The starting design is a 126-residue nanobody that lies against the strands and a helix of an HMA domain-containing protein from Clostridium. All the interfaces here are generated by a model, and the effects on binding are predicted from them, not measured.

Target sequence: MKAVLKVCDMVTYKDVSNIRNAISNNEGVLACQIRPENKEVEIVYDTYFIDIDDIVASIEDKGYTVI

Starting nanobody: EVQLLESGGGEVQPGGSLRLSCAASGFTLSDHSMSWYRQAPGKQREWVSTIKASGTTNYAESVKGRFTISRDNAKNTLYLQMSSLRAEDTAVYYCAASFLIPDPGSPNEIRLTKYWGQGTLVTVKP

Here is the predicted structure of the unmutated complex.
């Protein structure tokens, strides 16, 4: 499954790094590509292990808002 | 048309309790992940709690053990029961519904889009 999330408060390189790390700590995430110019995060994940809500929760627990 | 309407905010003493409601229209609430967020003056919006379509709940560490998210599917309404309230809980509280929008040309590709309510103010007096 591939999902696109929008994170408008991702502004700095540190924000990108924090979000990438939060996503990568989830079992079942296969790939993550962040497009800071569009405020978008693309995620390839295995629905057997994780759903998109868990990935969103990981991002938001670090202080960012998925919109 | 998707609409979310929060209510139940107000003023409360420290240690007090409030129950927030979010009435949903234009969609079946139990088919979606529903969340509460809050925004204190001068701060970024912060996630509070989520209830998944499955009924599984999750909470921010700052509210665990004090807040309970729930829903009444017959009333199409989301709730946040807040207890042991503190001054730092003062914020405008928002509910949000997560929609998964499939790409028309690519069935394994989705975009997550949220719909937001207008917010309800909770003030915990010093």
């Amino acid at each position: 499954m591939k999902a696109v999330l929008k994170v408008c408060d991702m502004v700095t390189y540190k924000d990108v790094s924090n979000i990438r790390n939060a996503i990568s700590n989830n079992e079942g995430v296969l790939a993550c590509q962040i497009r800071p110019e569009n405020k978008e995060v693309e995620i390839v994940y295995d629905t057997y292990f994780i759903d998109i809500d868990d990935i969103v929760a990981s991002i938001e627990d670090k202080g960012y808002t998925v919109i | 048309e998707v609409q979310l309407l929060e209510s139940g905010g107000g003023e409360v003493q420290p240690g007090g309790s409030l129950r927030l409601s979010c009435a949903a229209s234009g969609f079946t609430l139990s088919d979606h992940s529903m969340s509460w967020y809050r925004q204190a003056p001068g701060k970024q919006r912060e996630w509070v709690s989520t209830i998944k379509a499955s009924g599984t709940t999750n909470y921010a560490e700052s509210v665990k053990g004090r807040f309970t998210i729930s829903r009444d599917n017959a009333k199409n309404t989301l709730y946040l029961q807040m207890s042991s309230l503190r001054a730092e809980d003062t914020a405008v509280y928002y509910c949000a519904a997560s929609f998964l929008i499939p790409d028309p040309g690519s069935p394994n590709e989705i975009r997550l889009t949220k719909y937001w309510g207008q917010g309800t103010l909770v003030t915990v007096k010093p």

The binder's CDR3 pairs with the target's first strand: Ile110 makes backbone hydrogen bonds with target Lys2 and Val4, and Leu112 with Val4 (numbering is sequential along each chain). Binder Leu100 and Leu112 touch target Ile52, while binder Arg111 and Lys114 form salt bridges with target Glu40 and Glu60, respectively. Ser33 in CDR1 and Lys52 in CDR2 face the target's acidic cluster of Asp51, Asp53 and Asp54. Framework residues Tyr37, Arg45, Trp47 and Trp116 gather around target Glu60 and Thr65.

Round 1 tries E109D+R111M+L112S, which the model finds far less likely to bind than the start. The mutations remove the charge that pairs with target Glu40 and the leucine that rests on target Leu5 and Ile52. Either loss could matter, but the variant has no reliable placement to inspect. The start remains the running best.

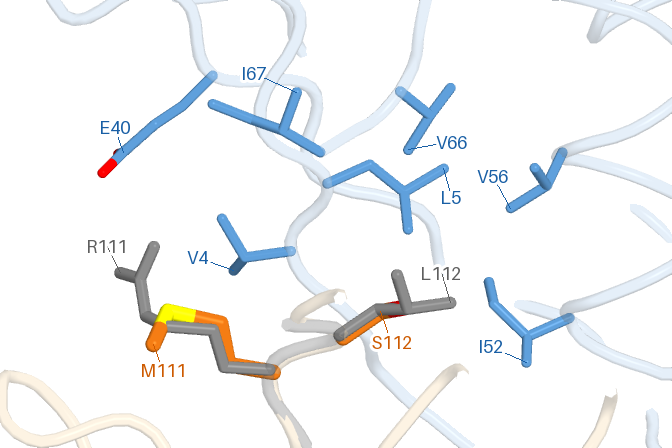
L112S and R111M near target Val4, Leu5, Glu40 and Ile52, with old side chains gray, new ones orange and target residues blue. Here and below, any dashes link polar atoms that lie close in one sampled model; the text goes by what most predictions agree on, which may be fewer bonds.

In round 2, S54D+N58R is expected to help. Binder position 54 makes no lasting contact before or after. Asn58 has none either, but Arg58 forms a salt bridge with target Asp54 and lies against Ala57. A long, positive side chain suits this acidic helix and plausibly explains the gain, although the mutations are not tested separately. Both enter the running best.

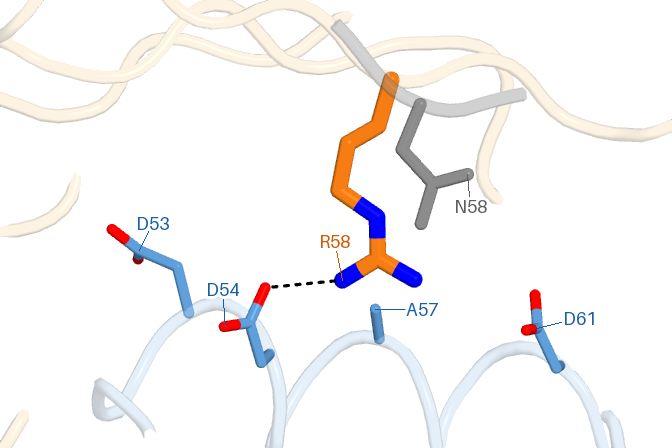
N58R beside target Asp53, Asp54, Ala57 and Asp61.

Round 3 makes L112V, and the design is less likely to bind, by the model. Valine keeps the backbone bond to target Val4 and still touches Leu5 and Ile52, while binder Trp47 gains contact with target Asp61. These contacts do not explain the decline; the shorter side chain may fill the hydrophobic site less snugly. Leucine stays.

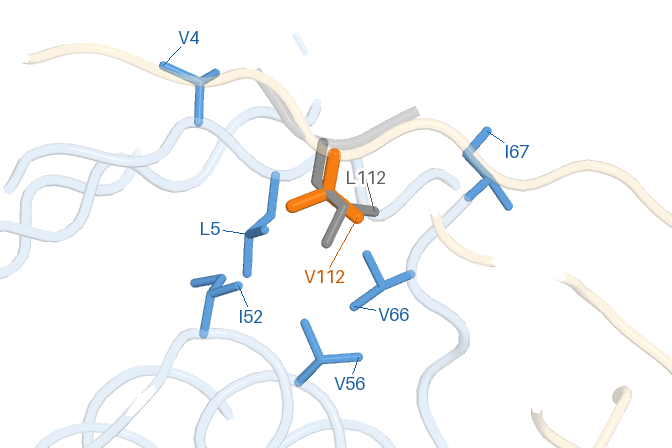
L112V among target Val4, Leu5, Ile52 and Val56.

The round 4 mutation, S98L, is expected to make little difference. Serine has no steady partner, and leucine only grazes target Asp53, a charged residue with little to offer a nonpolar side chain. The running best keeps Ser98.

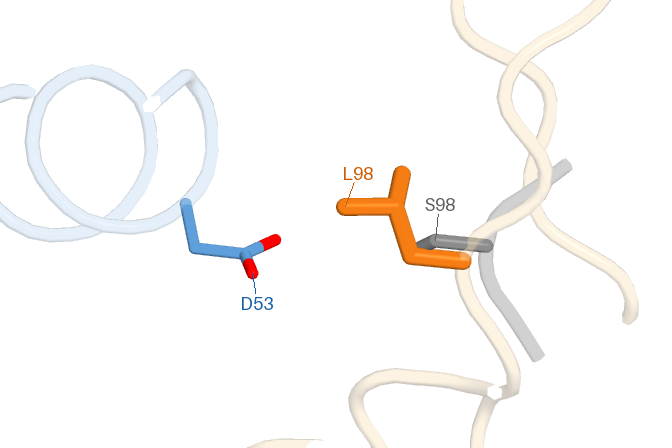
S98L next to target Asp53.

With D103I in round 5, the model rates the design more likely to bind. Asp103 has no persistent contact, and isoleucine just brushes target Val4. Elsewhere, binder Tyr37 comes to rest on target Thr65. Such light contact is a thin explanation, so removing a negative charge near an acidic target may also contribute. Ile103 is carried forward.

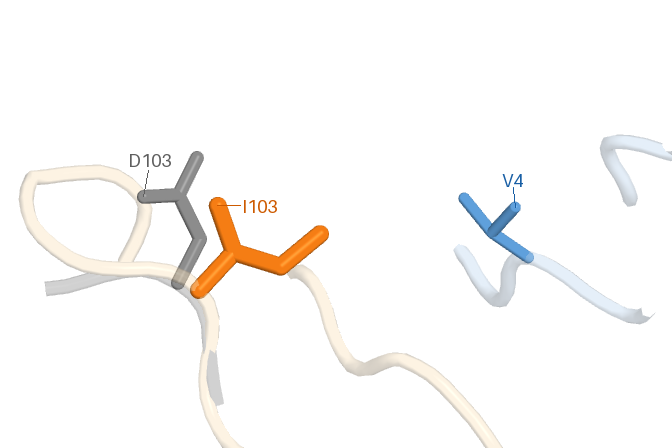
D103I near target Val4.

Round 6 combines S33H+N108E+L112F, which is expected to hurt greatly. His33 still hydrogen-bonds to target Asp53 and now also presses against it, and Glu108 retains the asparagine's backbone bond to target Lys2. Phe112 keeps the leucine's contacts and extends to target Val56 and Val66. However, binder Lys52 loses its packing against target Asp53, as does binder Lys114 against target Ile67. The added bulk may unsettle neighbouring contacts, and the set is dropped.

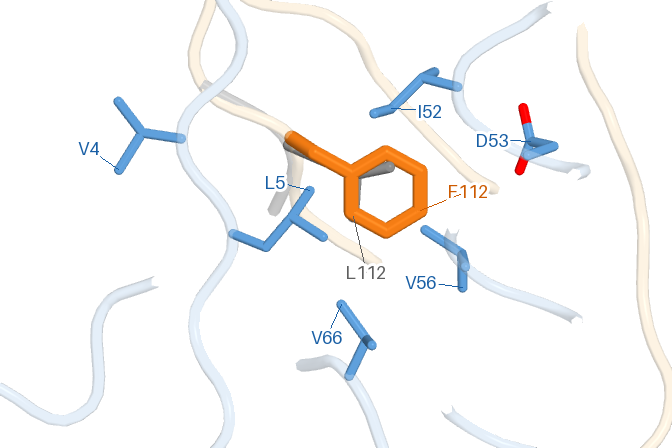
L112F among target Leu5, Ile52, Val56 and Val66.

R58N+L100W, in round 7, leaves the design much less likely to bind, by the model. In the running best, Arg58 now pairs with target Asp61; asparagine trades that salt bridge for a hydrogen bond to target Asp54. Trp100 spreads beyond target Ile52 to Leu5 and Val56 and hydrogen-bonds to Asp53. Among other shifts, binder Leu112 loses target Ile52 and binder Glu109 loses a salt bridge to target Lys2. Lost charge, crowding by tryptophan, or both could be responsible. Neither mutation is kept.

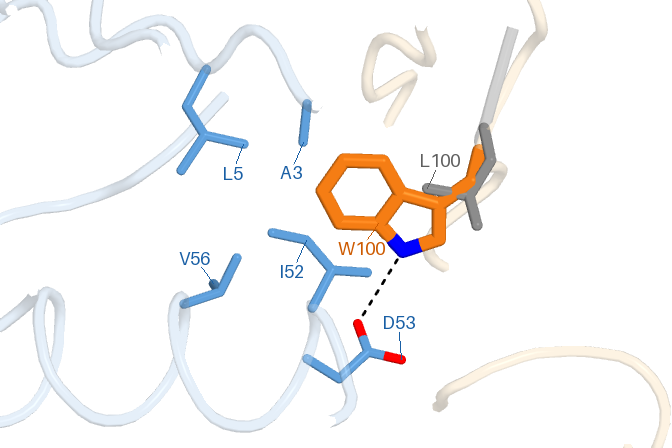
L100W beside target Leu5, Ile52, Asp53 and Val56.

Round 8 tests S33H+K52R, and the expected harm is large. In the running best, Ser33 hydrogen-bonds to target Asp53 and Lys52 bridges target Asp51 and Asp54. The model cannot place the variant with confidence. Since arginine preserves the charge, the difficulty may lie in fitting two larger side chains against one cluster. Serine and lysine remain.

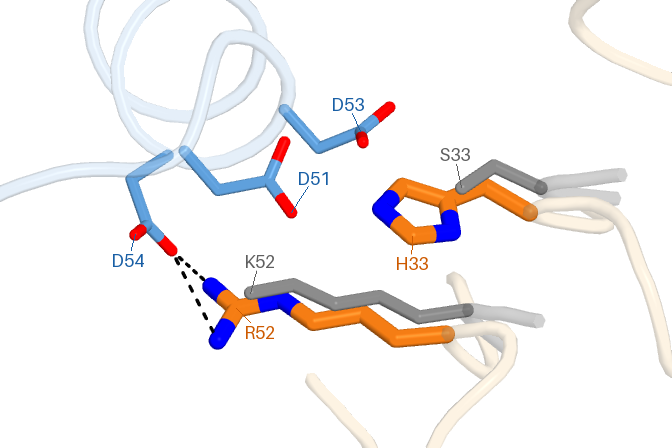
K52R and S33H facing target Asp51, Asp53 and Asp54.

In round 9, L100A+I103G+L112I makes binding far less likely, by the model. Ala100 no longer reaches target Ile52, and Gly103 gives up the faint touch on target Val4. Ile112 still meets target Leu5 and Ile52 but lacks the backbone bond to Val4. Binder Glu109 gains contact with target Val4, apparently too little to offset thinner packing and weaker strand pairing. The running best is unchanged.

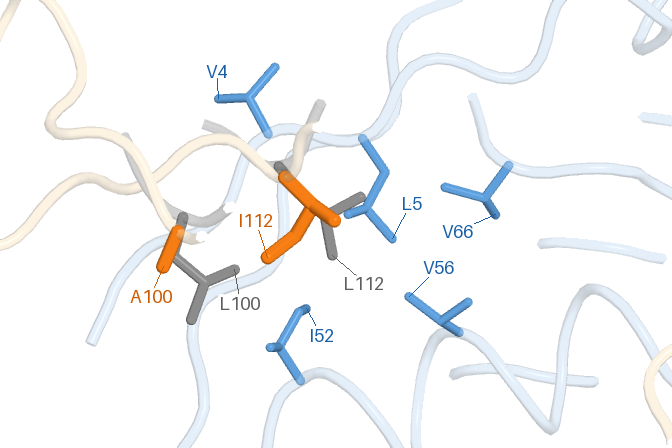
L112I and L100A near target Val4, Leu5 and Ile52.

Round 10 returns to L112V, now with Ile103 present, and it is again expected to hurt. Valine holds the backbone bond to target Val4 and the contact with Leu5, but this time misses Ile52. That supports the inference that leucine's extra reach matters, and Leu112 is retained.

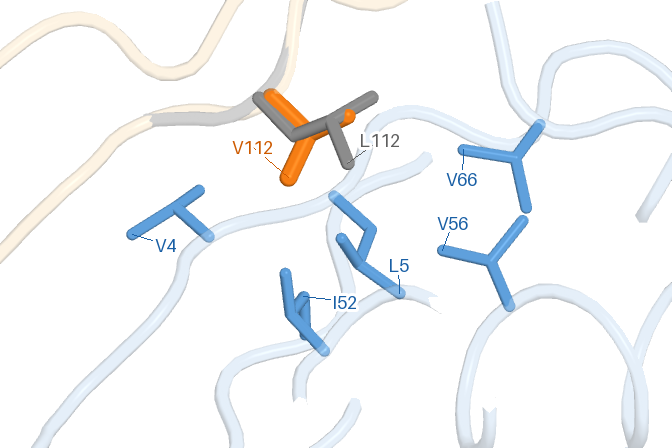
L112V with target Val4, Leu5, Ile52 and Val66.

The pair in round 11, S33I+N108L, is expected to hurt severely and is set aside. No dependable pose emerges. Isoleucine lacks the hydroxyl that serine can offer target Asp53, whereas Asn108 holds target Lys2 through its backbone, which leucine could in principle do too. This points toward binder position 33 without isolating it.

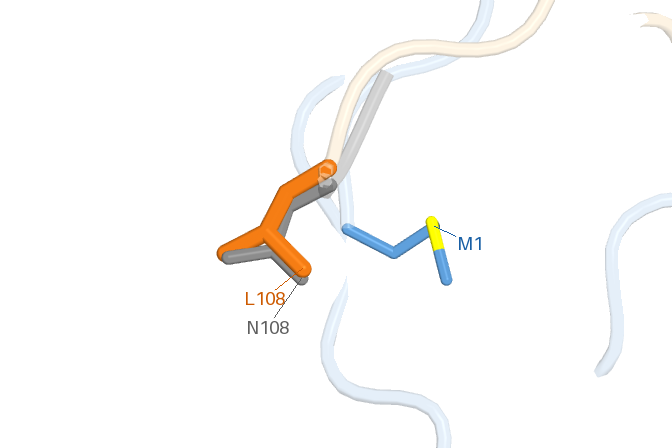
N108L near target Met1.

Round 12 brings P104R+I110E+L112V, a variant the model considers less likely to bind. Position 104 has no steady contact in either form. Glu110 keeps the backbone bonds to target Lys2 and Val4 but loses the packing against Ala3. Val112 again falls short of target Ile52, and binder Ser33 loses its bond to target Asp53. Because L112V is unfavorable alone, the cost of the other two is unclear. None is adopted.

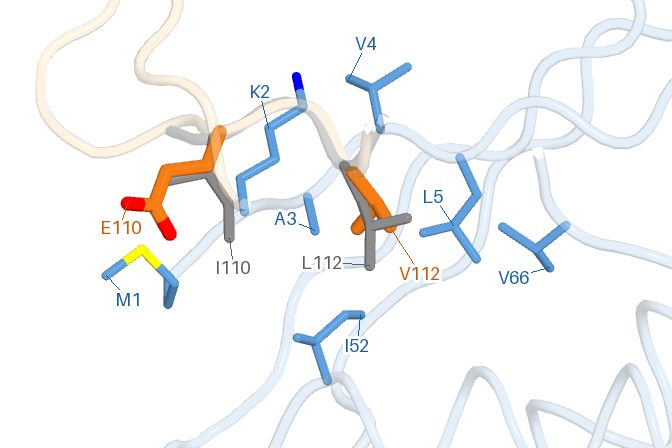
L112V and I110E along target Lys2, Ala3, Val4, Leu5 and Ile52.

Round 13 introduces E109F+I110A+K114F, and the design is far more likely to bind, by the model. Phe109 gives up the glutamate's salt bridge to target Lys2 and lies across Lys2, Ala3 and Val4. Ala110 no longer touches target Ala3 but preserves the backbone pairing. Phe114 stays against target Val66 and Ile67, without the lysine's salt bridge to Glu60 or hydrogen bond to Val66.

The framework contacts shift too. Binder Tyr37 leaves target Glu60 to bond with the backbone of Val66, and binder Trp47 engages target Thr65 as binder Arg45 lets go. Aromatic rings may cover these largely nonpolar surfaces better than flexible charged chains do, though no one mutation can be credited. All three join the running best.

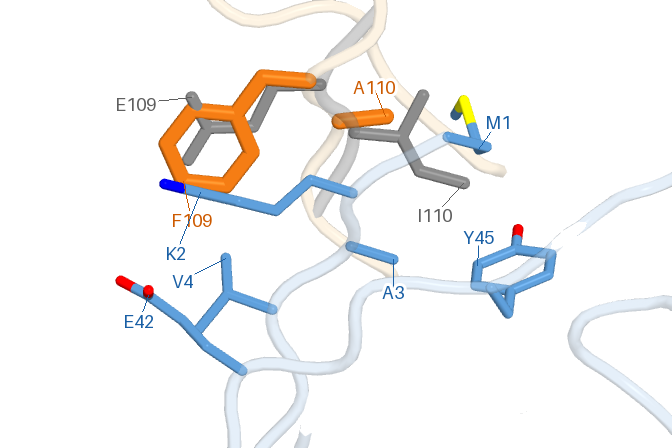
I110A and E109F beside target Met1, Lys2, Ala3 and Val4.

In round 14, R111D+L112H+F114M is expected to hurt badly, and the model settles on no clear arrangement. Aspartate puts a negative charge where arginine pairs with target Glu40, histidine brings polarity to the site on target Leu5 and Ile52, and methionine replaces the ring against target Val66 and Ile67. Any of these could contribute, and all are discarded.

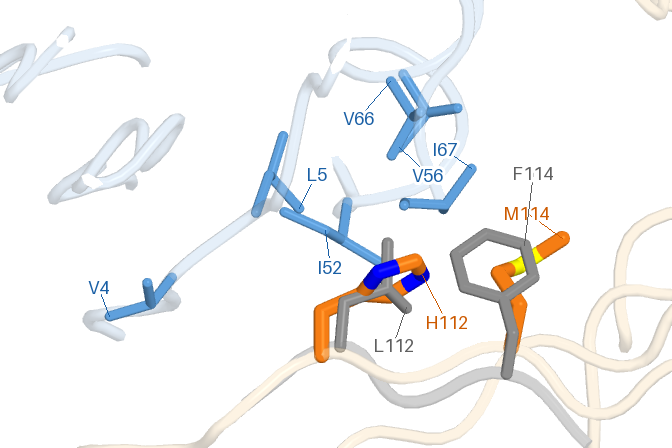
L112H and F114M near target Leu5, Ile52, Val66 and Ile67.

R111H alone, in round 15, makes the design much less likely to bind, by the model. Arg111 lies along target Val4 and forms a salt bridge with Glu40. Histidine is shorter and mostly neutral, so it probably cannot do both jobs, although its placement is too uncertain to show this. Arginine stays.

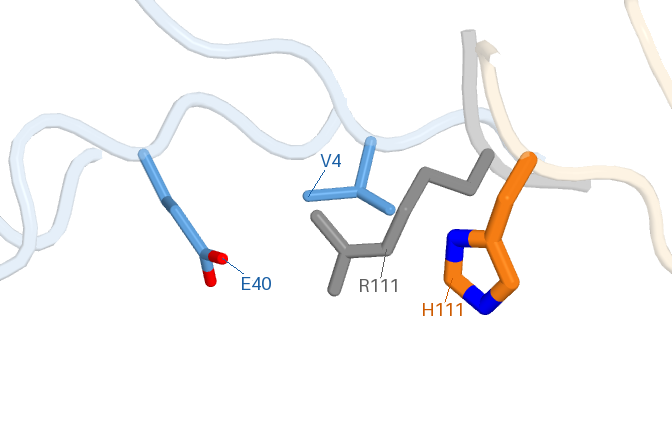
R111H, laid onto the earlier design's pose, beside target Val4 and Glu40.

Round 16 makes K52H, which is expected to do great harm. Lys52 at this stage forms a salt bridge with target Asp54, and the variant yields no trustworthy pose. Histidine probably lacks the reach and steady positive charge that this acidic patch favors. The running best keeps lysine.

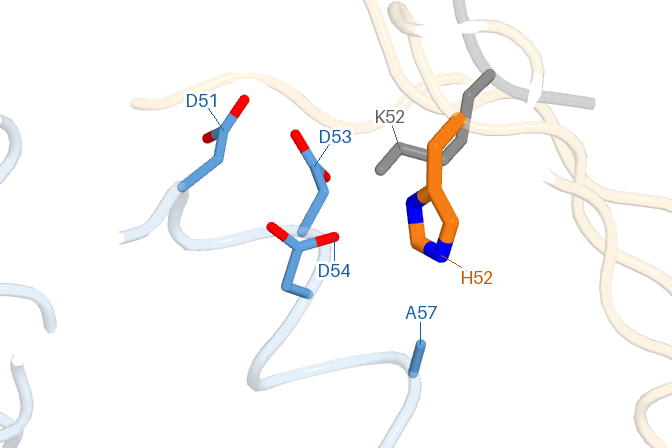
K52H among target Asp51, Asp53, Asp54 and Ala57.

With L100I+F109Q in round 17, binding is far less likely, by the model. Isoleucine changes the branching of the side chain that meets target Ile52, and glutamine removes the ring covering target Lys2, Ala3 and Val4. The new contacts cannot be read with confidence, nor the two effects separated. Neither mutation is carried forward.

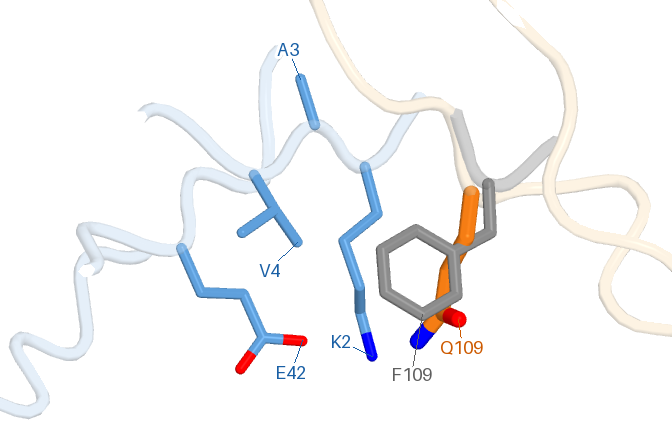
F109Q beside target Lys2, Ala3, Val4 and Glu42.

The best design overall is the one from round 13, carrying S54D+N58R+D103I+E109F+I110A+K114F. Its interface is confidently predicted, and by the model it is far more likely to bind than the start.

Final nanobody: EVQLLESGGGEVQPGGSLRLSCAASGFTLSDHSMSWYRQAPGKQREWVSTIKADGTTRYAESVKGRFTISRDNAKNTLYLQMSSLRAEDTAVYYCAASFLIPIPGSPNFARLTFYWGQGTLVTVKP

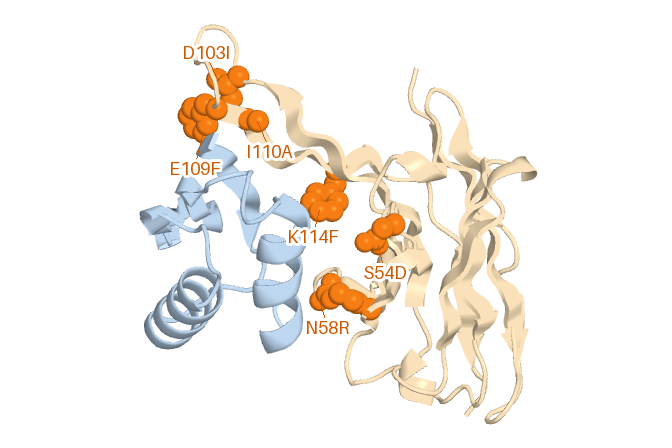
The whole final complex, with the target pale blue, the binder pale orange and side chains that differ from the start as orange spheres.

Against this target, the predictions favor a CDR3 that pairs with the first strand through the backbone of binder positions 108, 110 and 112. Alanine suffices at 110 in the best design, where phenylalanines at 109 and 114 cover the target's first strand and its Val66 and Ile67; the evidence supports these three as a set. Binder Arg111 is preferred for reaching target Glu40, and leucine at 112 for spanning target Leu5 and Ile52. Leucine also appears to suit binder position 100, though it is only changed alongside others, and isoleucine ranks above aspartate at 103.

Along the target's acidic helix, the predictions favor long, positive side chains, with binder Lys52 meeting target Asp54 and binder Arg58 meeting target Glu60 and Asp61. A small hydrogen-bond donor, binder Ser33, fits beside target Asp53.

The changes to avoid on direct evidence are histidine at binder positions 52 or 111 and valine at 112. Combinations that enlarge Ser33 or replace Leu100 or Leu112 also rank lower, even when a large aromatic residue touches more of the target.